# Tuning an antibody Fv against a thioredoxin family protein

The target is a thioredoxin family protein from Pseudoxanthomonas.

Target sequence: MKKLSSLATMLAACVFAAACSPNVQADPVQPTQTRPAPMAPDFKGIDNWINSSPKNLQDLRGKVVLVEFWTYSCINCVRVMPHVKQWHAKYKDQGLVVIGVHTPEYGYEKKLSNLRAAVQRLGITYPVAQDNGYETWNAYGNRYWPAMYLIDQQGRIVYQHFGEGQYEETEAMIRTLLSSGSVSQRPATSR

Starting heavy (HC) and light (LC) chains, each numbered sequentially: VH: QVQLKESGPGLVQPSQTLSLTCTVSGFSLTKYMVNWVRQATGRGLEWMGGVLAQGIPSYNSALKSRLTITRDTSKSQVFLKMHSLQSEDTATYYCARLDYTDGPQGDFKMAWGQGTTVTVSS VL: DIQMTQSPASLSASLGETVTIECRASEDIKRYLAWYQQKPGKSPQLLIYNADKLETGVPSRFSGSGSGTQYSLKINSLQSEDVASYFCQHPHIWSSTFGGGTKLELK

Modelled complex:
Amino acid sequence: MKKLSSLATMLAACVFAAACSPNVQADPVQPTQTRPAPMAPDFKGIDNWINSSPKNLQDLRGKVVLVEFWTYSCINCVRVMPHVKQWHAKYKDQGLVVIGVHTPEYGYEKKLSNLRAAVQRLGITYPVAQDNGYETWNAYGNRYWPAMYLIDQQGRIVYQHFGEGQYEETEAMIRTLLSSGSVSQRPATSR
Amino acid sequence: QVQLKESGPGLVQPSQTLSLTCTVSGFSLTKYMVNWVRQATGRGLEWMGGVLAQGIPSYNSALKSRLTITRDTSKSQVFLKMHSLQSEDTATYYCARLDYTDGPQGDFKMAWGQGTTVTVSS
Amino acid sequence: DIQMTQSPASLSASLGETVTIECRASEDIKRYLAWYQQKPGKSPQLLIYNADKLETGVPSRFSGSGSGTQYSLKINSLQSEDVASYFCQHPHIWSSTFGGGTKLELK
């Protein structure tokens, strides 16, 4: 709910929209603070990894990381998944790493054999981290399935989205972050 | 409005293959899972399987070896094919849409077709 | 797979009585439980979803309750049109399961 500096930041964009009505002056939106975006928590207490060896965010510096919290019986998660799979396929060779953090809703979702079967049925090829103890979930302060966190090349959370939707906005942020890495690796060029 | 209608043969012989069609309207198969459920006379409901919005099939493990569920999204149809019929497969066969909403506590409910009765008899 | 155990298998009651039907899950199903009414020769009709949410058009004399592994359907002030079979369901995209059903009859 309102711990919700991030939501307040998102809602600040909505305050801009209020200007389309009578001359109502919204409270000043605090500019982005001079403080850098928070460092993403690492993966903690992962029971097993599927489709990869264990990962940590220090080794992923220089990559853009999409962390998606999901569980295989979550219909909303399954509906989001084609978009996540498409982003993985489209951007993996450009520096995007997708990591699906599976945090169970039901007790039977904790079984590795059930999770492996679901990963196969859903055609997931990106890394999956089994978070049965909720340690990674809690480290992120996550409250929703599905939830997405975009982590820049310096390991900072720079974008998040909860639930279905905002696919064009999420993909645009992925492209922006990947281009930033491109720009920082070369002398300035035209364009 | 959401509608589902099952069609297929009423009578089939043992060892043959059952083929049923569920024709849907009022929604897209690319947005909702459709299930098959059967009910033998005087008995409970048995979930057979379904096809997810993305086209991935899901099967009851007890039936998986002889059951295939497919769809044609352009015709708004879901198909059930079950091999090696036995007299125990005599039942009313329903298709049903799984409804749900966004959020961690989304709604989970089903909307049912009228059913079609299949008798497996020599 | 989750098993759903429904009781009683049959019951008889008089008009105006309150009846309760029980459904037990083999594991915690997080209140994802639906109740259906089925009249002879008809398809099941949804009454309650998510344990306690009343479907549109269903009379308020129907109510659902429960959490974890234990759930109930309650029919207050039984009406003649309530004569039917009743089923609980845990809907699930990979392994949906139903209770065995309860046949409700008038005395």

All structures and binding effects here are computed predictions that experiments would have to confirm.

## HC F108L and LC Y32S

HC F108 rests against target I75, and LC Y32 against target Y106. Does shrinking both favour binding?

It strongly favours predicted binding, and this mutant becomes the baseline. Leucine and serine keep the same partners, while LC H90 gains a hydrogen bond to target Y108. Smaller side chains may let the loops settle better, though neither edit can claim the credit alone.

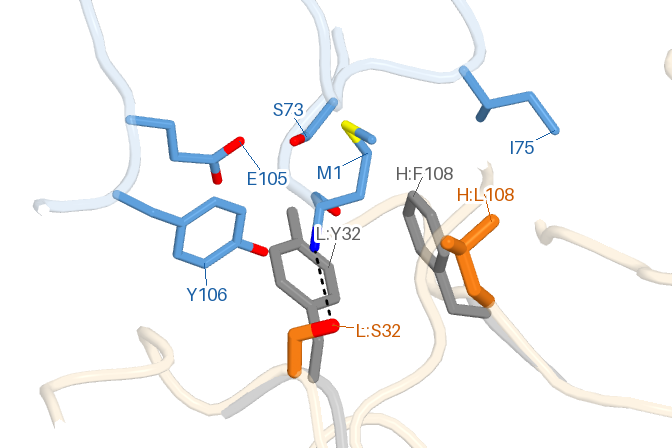
LC Y32S and HC F108L near target Y106 and I75, with old side chains gray, new ones orange and target residues blue. Throughout, dashed lines are the polar contacts of just the one model drawn; the text goes by what most predictions agree on, which may be fewer bonds.

## HC T101S/D107E and LC S32Y

HC T101 and D107 have no steady target contact, and LC S32 touches target Y106. What do two conservative edits and the tyrosine's return do to the interaction?

The modelled interaction loosens, so the baseline stays. HC S101 grazes target N76, HC E107 finds no partner, and LC Y32 meets target Y106 again. LC H90 loses its bond to target Y108, hinting that the bulky ring interferes with it.

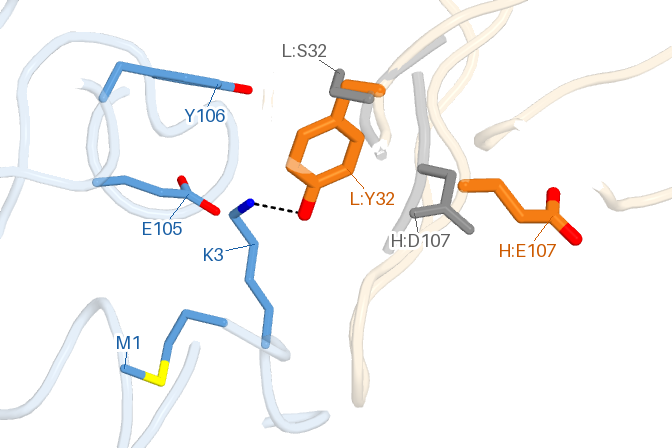
LC S32Y and HC D107E, with target M1, K3, E105 and Y106.

## LC E27M/K30T/W94V

LC E27 hydrogen-bonds to the backbone of target Y108, and LC K30 lies against target Y106. LC W94 bonds to the backbone of target Y72 and packs against target Y72, R121 and L122. Does replacing all three give the target a stronger partner?

No, a much weaker one is predicted, and the edits are dropped. The mutant cannot be placed reliably, so its contacts are unknown. Methionine and valine lack the old side chains' hydrogen-bonding groups, which may contribute.

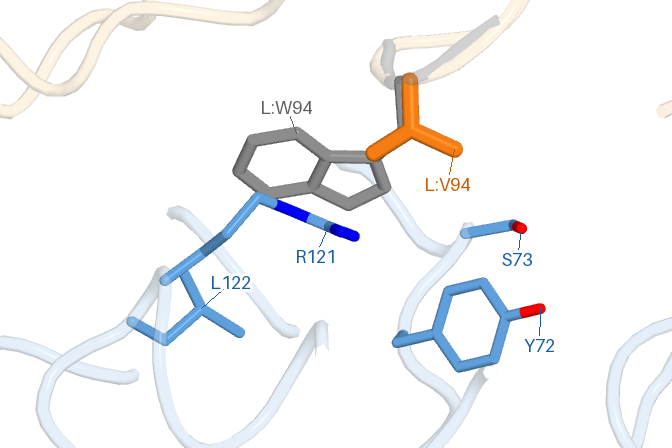
LC W94V, overlaid on the baseline's pose, with target Y72, S73, R121 and L122.

## LC I93L/W94L

LC I93 touches target S73, I75 and V78, while LC W94 spans target Y72, R121 and L122. Do two leucines favour binding?

They disfavour predicted binding and are not kept. LC L93 loses target S73. LC L94 touches target Y72 and A118 but gives up the backbone bond and target R121 and L122. Leucine probably cannot replace tryptophan's broad ring and NH donor.

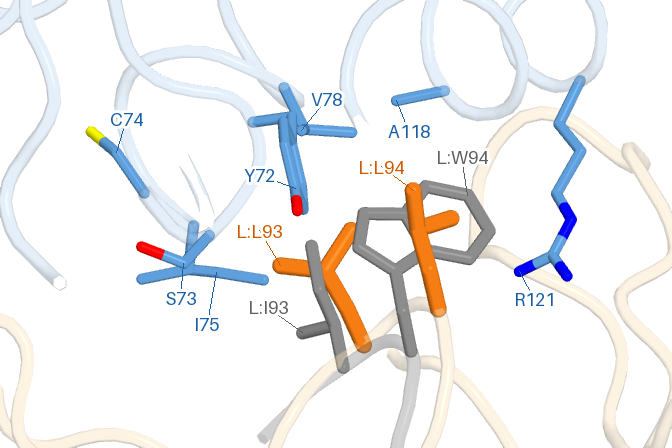
LC I93L/W94L among target Y72, S73, I75, V78, A118 and R121.

## HC I56L/Q105D/L108V

HC I56 sits against target L122 and HC L108 against target I75, while HC Q105 has no lasting contact. What do these edits do to the interaction?

It loosens in the prediction, leaving the baseline unchanged. Both hydrophobic positions keep their partners and HC D105 finds none, but the Fv shifts on the target. The contacts do not reveal which edit is responsible.

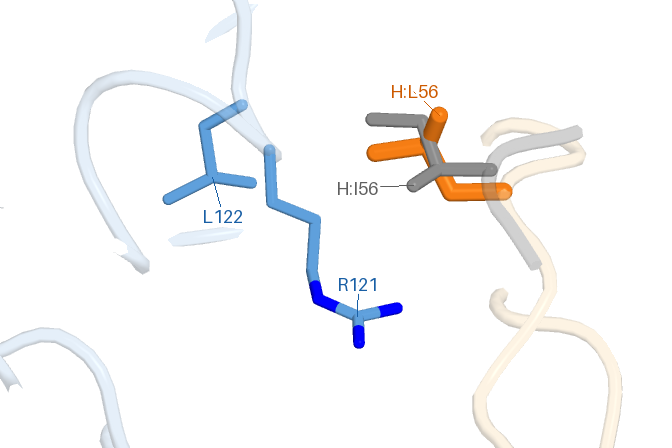
HC I56L beside target R121 and L122.

## HC G103Q/G106T

Neither of these CDR-H3 glycines holds a steady target contact. Does giving them side chains make a stronger partner?

No, the predicted partner is about equivalent, and the glycines stay. HC Q103 only brushes target S5, L7 and N76, and HC T106 engages nothing consistently. The loop seems to accept the extra bulk without using it.

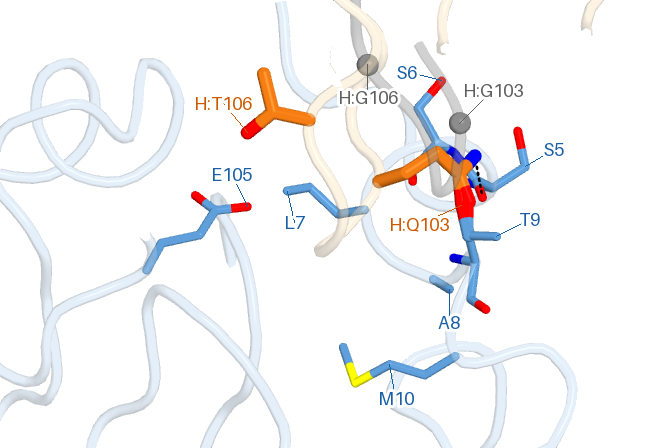
HC G103Q/G106T, with target S5 through M10 and E105.

## HC L108M

HC L108 packs against target I75. Does a more flexible methionine favour or disfavour binding?

It does neither in the prediction, so leucine remains. Methionine meets the same isoleucine, suggesting that either greasy side chain serves here.

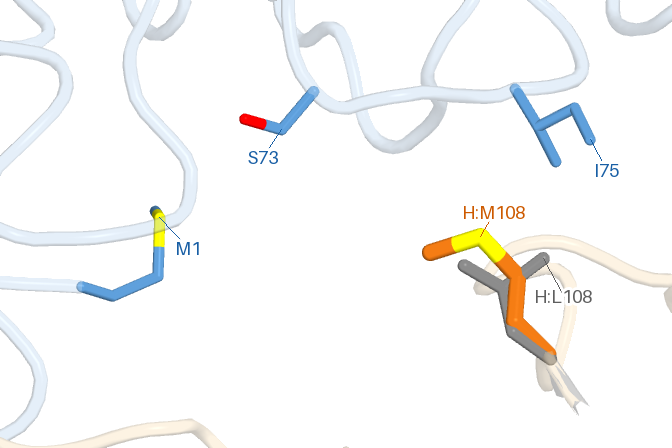
HC L108M near target S73 and I75.

## HC Q54E/I56T and LC R31K

HC Q54 hydrogen-bonds to the backbone of target V78 and touches target P82. HC I56 contacts target L122, and LC R31 has no steady partner. How does the interaction respond?

It is predicted to loosen, and the baseline stands. HC E54 loses the bond, HC T56 merely grazes target R121, and LC K31 stays unengaged. Glutamate lacks glutamine's amide donor and threonine offers less hydrophobic surface, so either could matter.

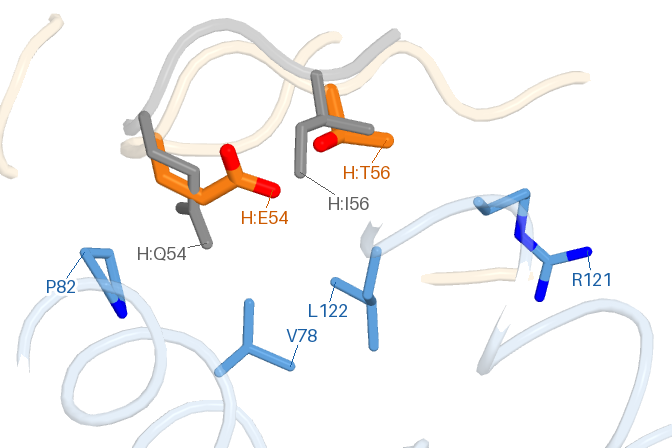
HC Q54E/I56T, with target V78, P82, R121 and L122.

## LC I29W/H90L

LC I29 just reaches target Y106, while LC H90 packs against it and hydrogen-bonds to target Y108. Is this mutant a stronger partner?

No, it is computed to be far weaker and is set aside. LC W29 contacts both tyrosines, but LC L90 holds neither, and LC E27 stops packing against target Y108. The lost histidine bond, crowding by tryptophan, or both may be to blame.

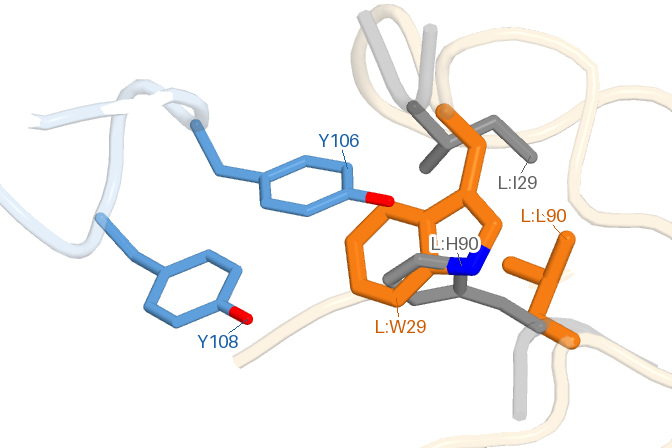
LC I29W/H90L beside target Y106 and Y108.

## HC L52M

HC L52 makes only glancing contact with target V78. Does methionine favour binding?

It disfavours predicted binding, so leucine stays. The contact with target V78 remains just as faint and does not explain the decline.

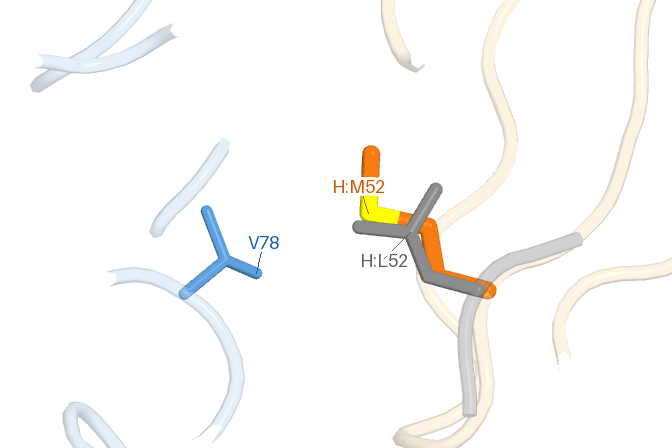
HC L52M near target V78.

## HC A53E/T101N and LC H92M

HC A53 grazes target R79, and HC T101 has no steady partner. LC H92 packs against and hydrogen-bonds to target S73 and Y108. What happens to the interaction?

The modelled interaction tightens, and all three edits enter the baseline. HC E53 forms a salt bridge with target R79, HC N101 brushes target N76, and LC M92 keeps the packing without the hydrogen bonds. HC I56 and L108 lose their packing on the target. The new charge pair is a plausible source of the gain, though it is not tested alone.

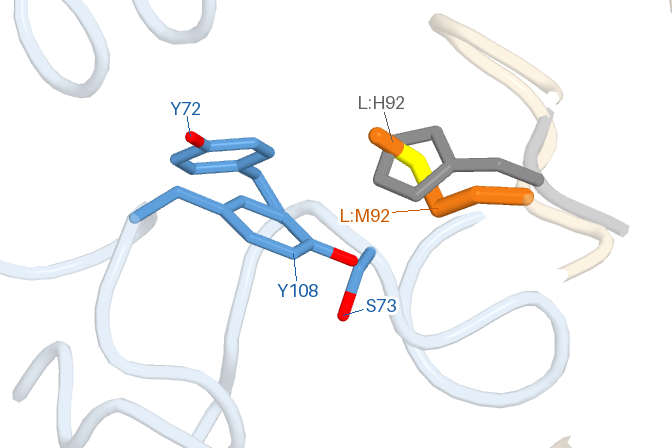
LC H92M among target Y72, S73 and Y108.

## HC Q105L and LC W94Y

HC Q105 lightly touches target N76 and W145. LC W94 still bonds to the backbone of target Y72 and packs against target Y72, R121 and L122. Do these edits yield a stronger partner?

No, the predicted partner is far weaker, and neither edit is kept. LC Y94 preserves the packing but loses the backbone bond, while HC L105 lands against the acidic target E105. Tryptophan's NH may be essential, although leucine beside a charge could also hurt.

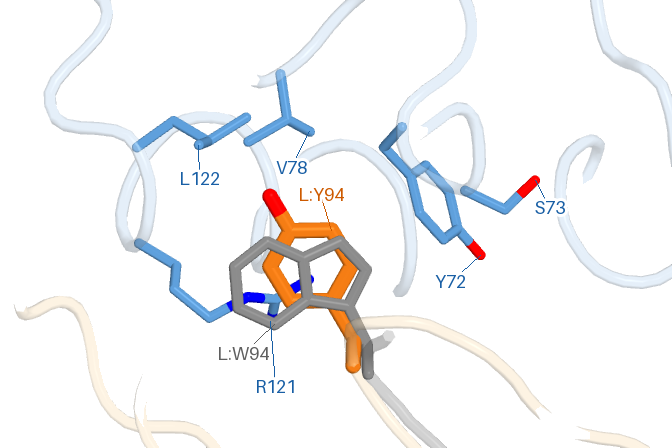
LC W94Y, with target Y72, S73, V78, R121 and L122.

## HC G106Q

HC G106 only skims target N76. Does a glutamine here favour binding?

It favours predicted binding and joins the baseline. Glutamine packs against target I75 and hydrogen-bonds to its backbone. The pose shifts, costing the bonds from HC K31 to target R79 and HC Q54 to target V78, plus LC S32's contact with target Y106. Glutamine's length and amide probably give it a grip that the earlier threonine lacked.

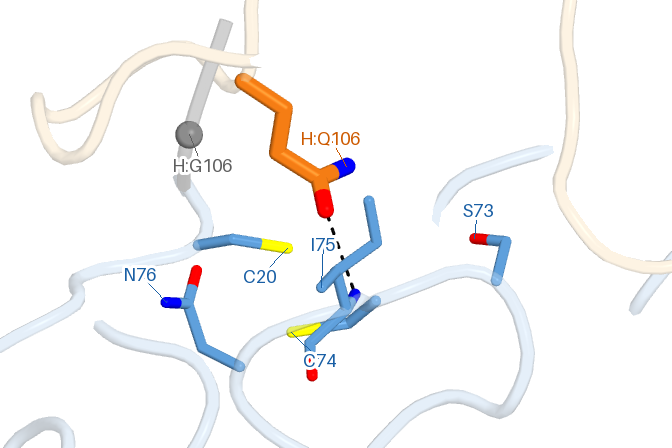
HC G106Q beside target S73, C74, I75 and N76.

## HC E53D/P104S and LC M92I

HC E53 packs against target R79 and pairs with its charge, HC P104 has no steady contact, and LC M92 lies against target S73 and Y108. What do these edits do to the interaction?

It is expected to loosen, so the baseline holds. HC D53 keeps the salt bridge without the packing, HC S104 grazes target N76, and LC I92 adds target Y106. HC K31 and Q54 regain their bonds, but HC Q106 stops packing against target I75. A shorter acid or a floppier loop might explain the loss.

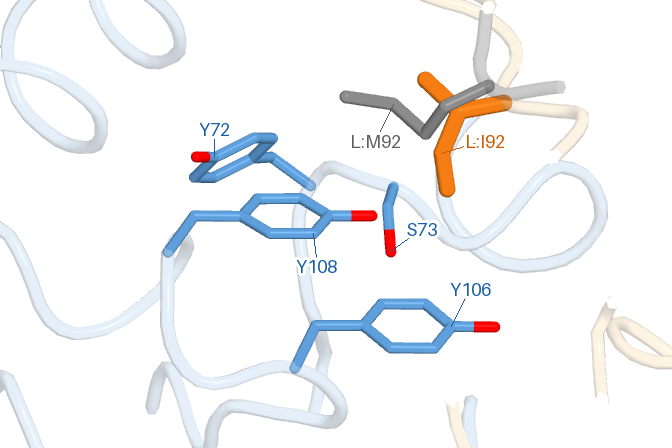
LC M92I among target Y72, S73, Y106 and Y108.

## HC Q54E/S58T and LC K30R

HC Q54 now only brushes target V78 and R79, HC S58 has no steady partner, and LC K30 packs against target Y106. Does the target get a stronger partner?

No, a weaker one is predicted, and the edits are discarded. LC R30 adds packing and a hydrogen bond to the backbone of target E105, while the HC contacts stay much the same. Nothing in these contacts accounts for the drop.

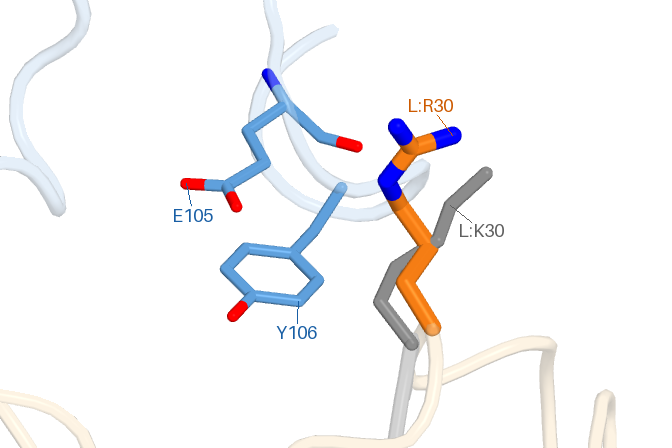
LC K30R beside target E105 and Y106.

## LC M92D

LC M92 packs against target S73 and Y108. Does a small acid favour or disfavour binding?

Predicted binding hardly moves, and methionine is retained. Aspartate hydrogen-bonds to both residues but packs only against target Y108. Polar bonds and hydrophobic contact appear to trade about evenly here.

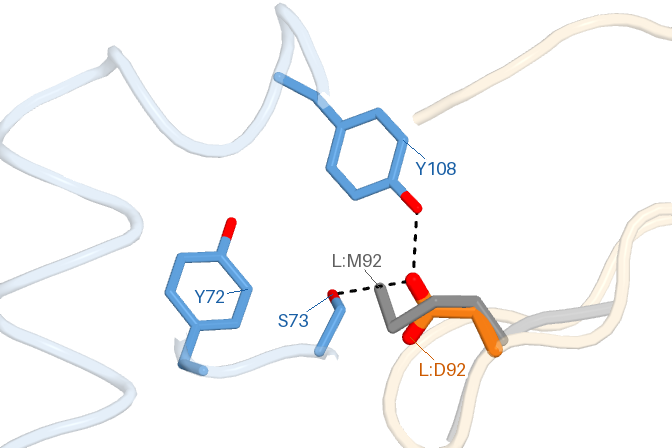
LC M92D, with target Y72, S73 and Y108.

## LC K30R

LC K30 rests against target Y106. What does arginine alone do to the interaction?

Nothing notable; the modelled interaction holds, and lysine stays. Arginine keeps target Y106 and adds a salt bridge with target E105, perhaps too exposed to water to help. This suggests that the earlier mutant containing LC K30R suffered from HC Q54E or S58T.

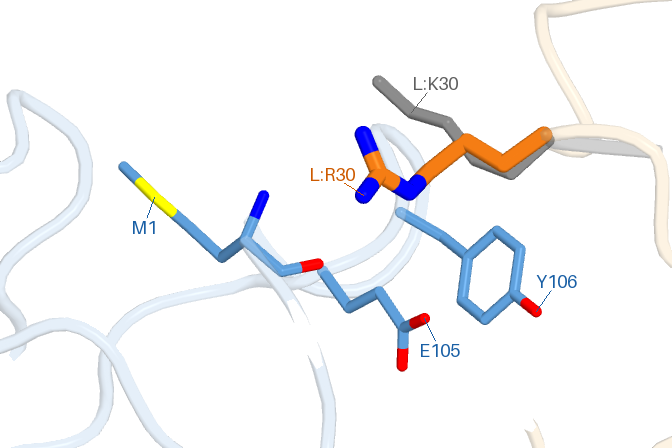
LC K30R near target E105 and Y106.

## What the predictions favour for this target

The best design carries HC A53E/T101N/G106Q/F108L and LC Y32S/H92M. Its interface is modelled with confidence, and its predicted binding is far better than the starting design's.

Final sequences: VH: QVQLKESGPGLVQPSQTLSLTCTVSGFSLTKYMVNWVRQATGRGLEWMGGVLEQGIPSYNSALKSRLTITRDTSKSQVFLKMHSLQSEDTATYYCARLDYNDGPQQDLKMAWGQGTTVTVSS VL: DIQMTQSPASLSASLGETVTIECRASEDIKRSLAWYQQKPGKSPQLLIYNADKLETGVPSRFSGSGSGTQYSLKINSLQSEDVASYFCQHPMIWSSTFGGGTKLELK

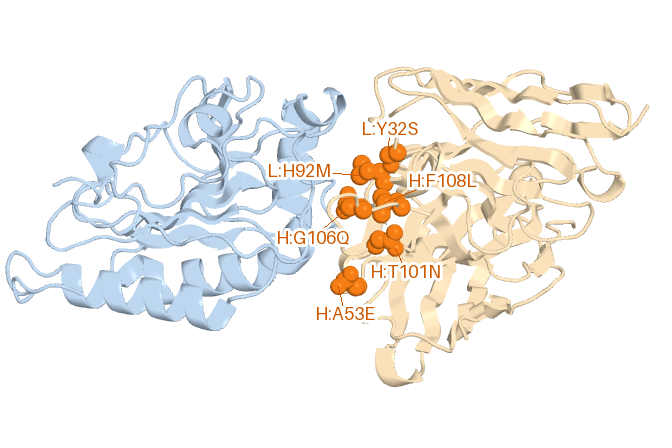
The whole final complex, with the target pale blue, the binder pale orange and side chains that differ from the start as orange spheres.

On the HC, the predictions favour acids around target R79, which forms salt bridges with HC E53 and D102 and a hydrogen bond with HC Y100. Target I75 suits packing from HC Y100 and LC I93, along with a long amide at HC 106 that reaches its backbone.

On the LC, they favour tryptophan at 94, bonded to the backbone of target Y72 and spread against target R121 and L122. Around target Y106 and Y108, they favour the hydrogen-bonding LC E27 and H90, and possibly a small residue at LC 32. There is latitude at LC 92 (methionine or aspartate), LC 30 (lysine or arginine) and HC 108 (leucine or methionine).

Avoid methionine at HC 52, and be wary of glutamate at HC 54 or of replacing LC E27, H90 or W94. Every mutant with those changes is predicted to bind less well, though only HC L52M is tested alone.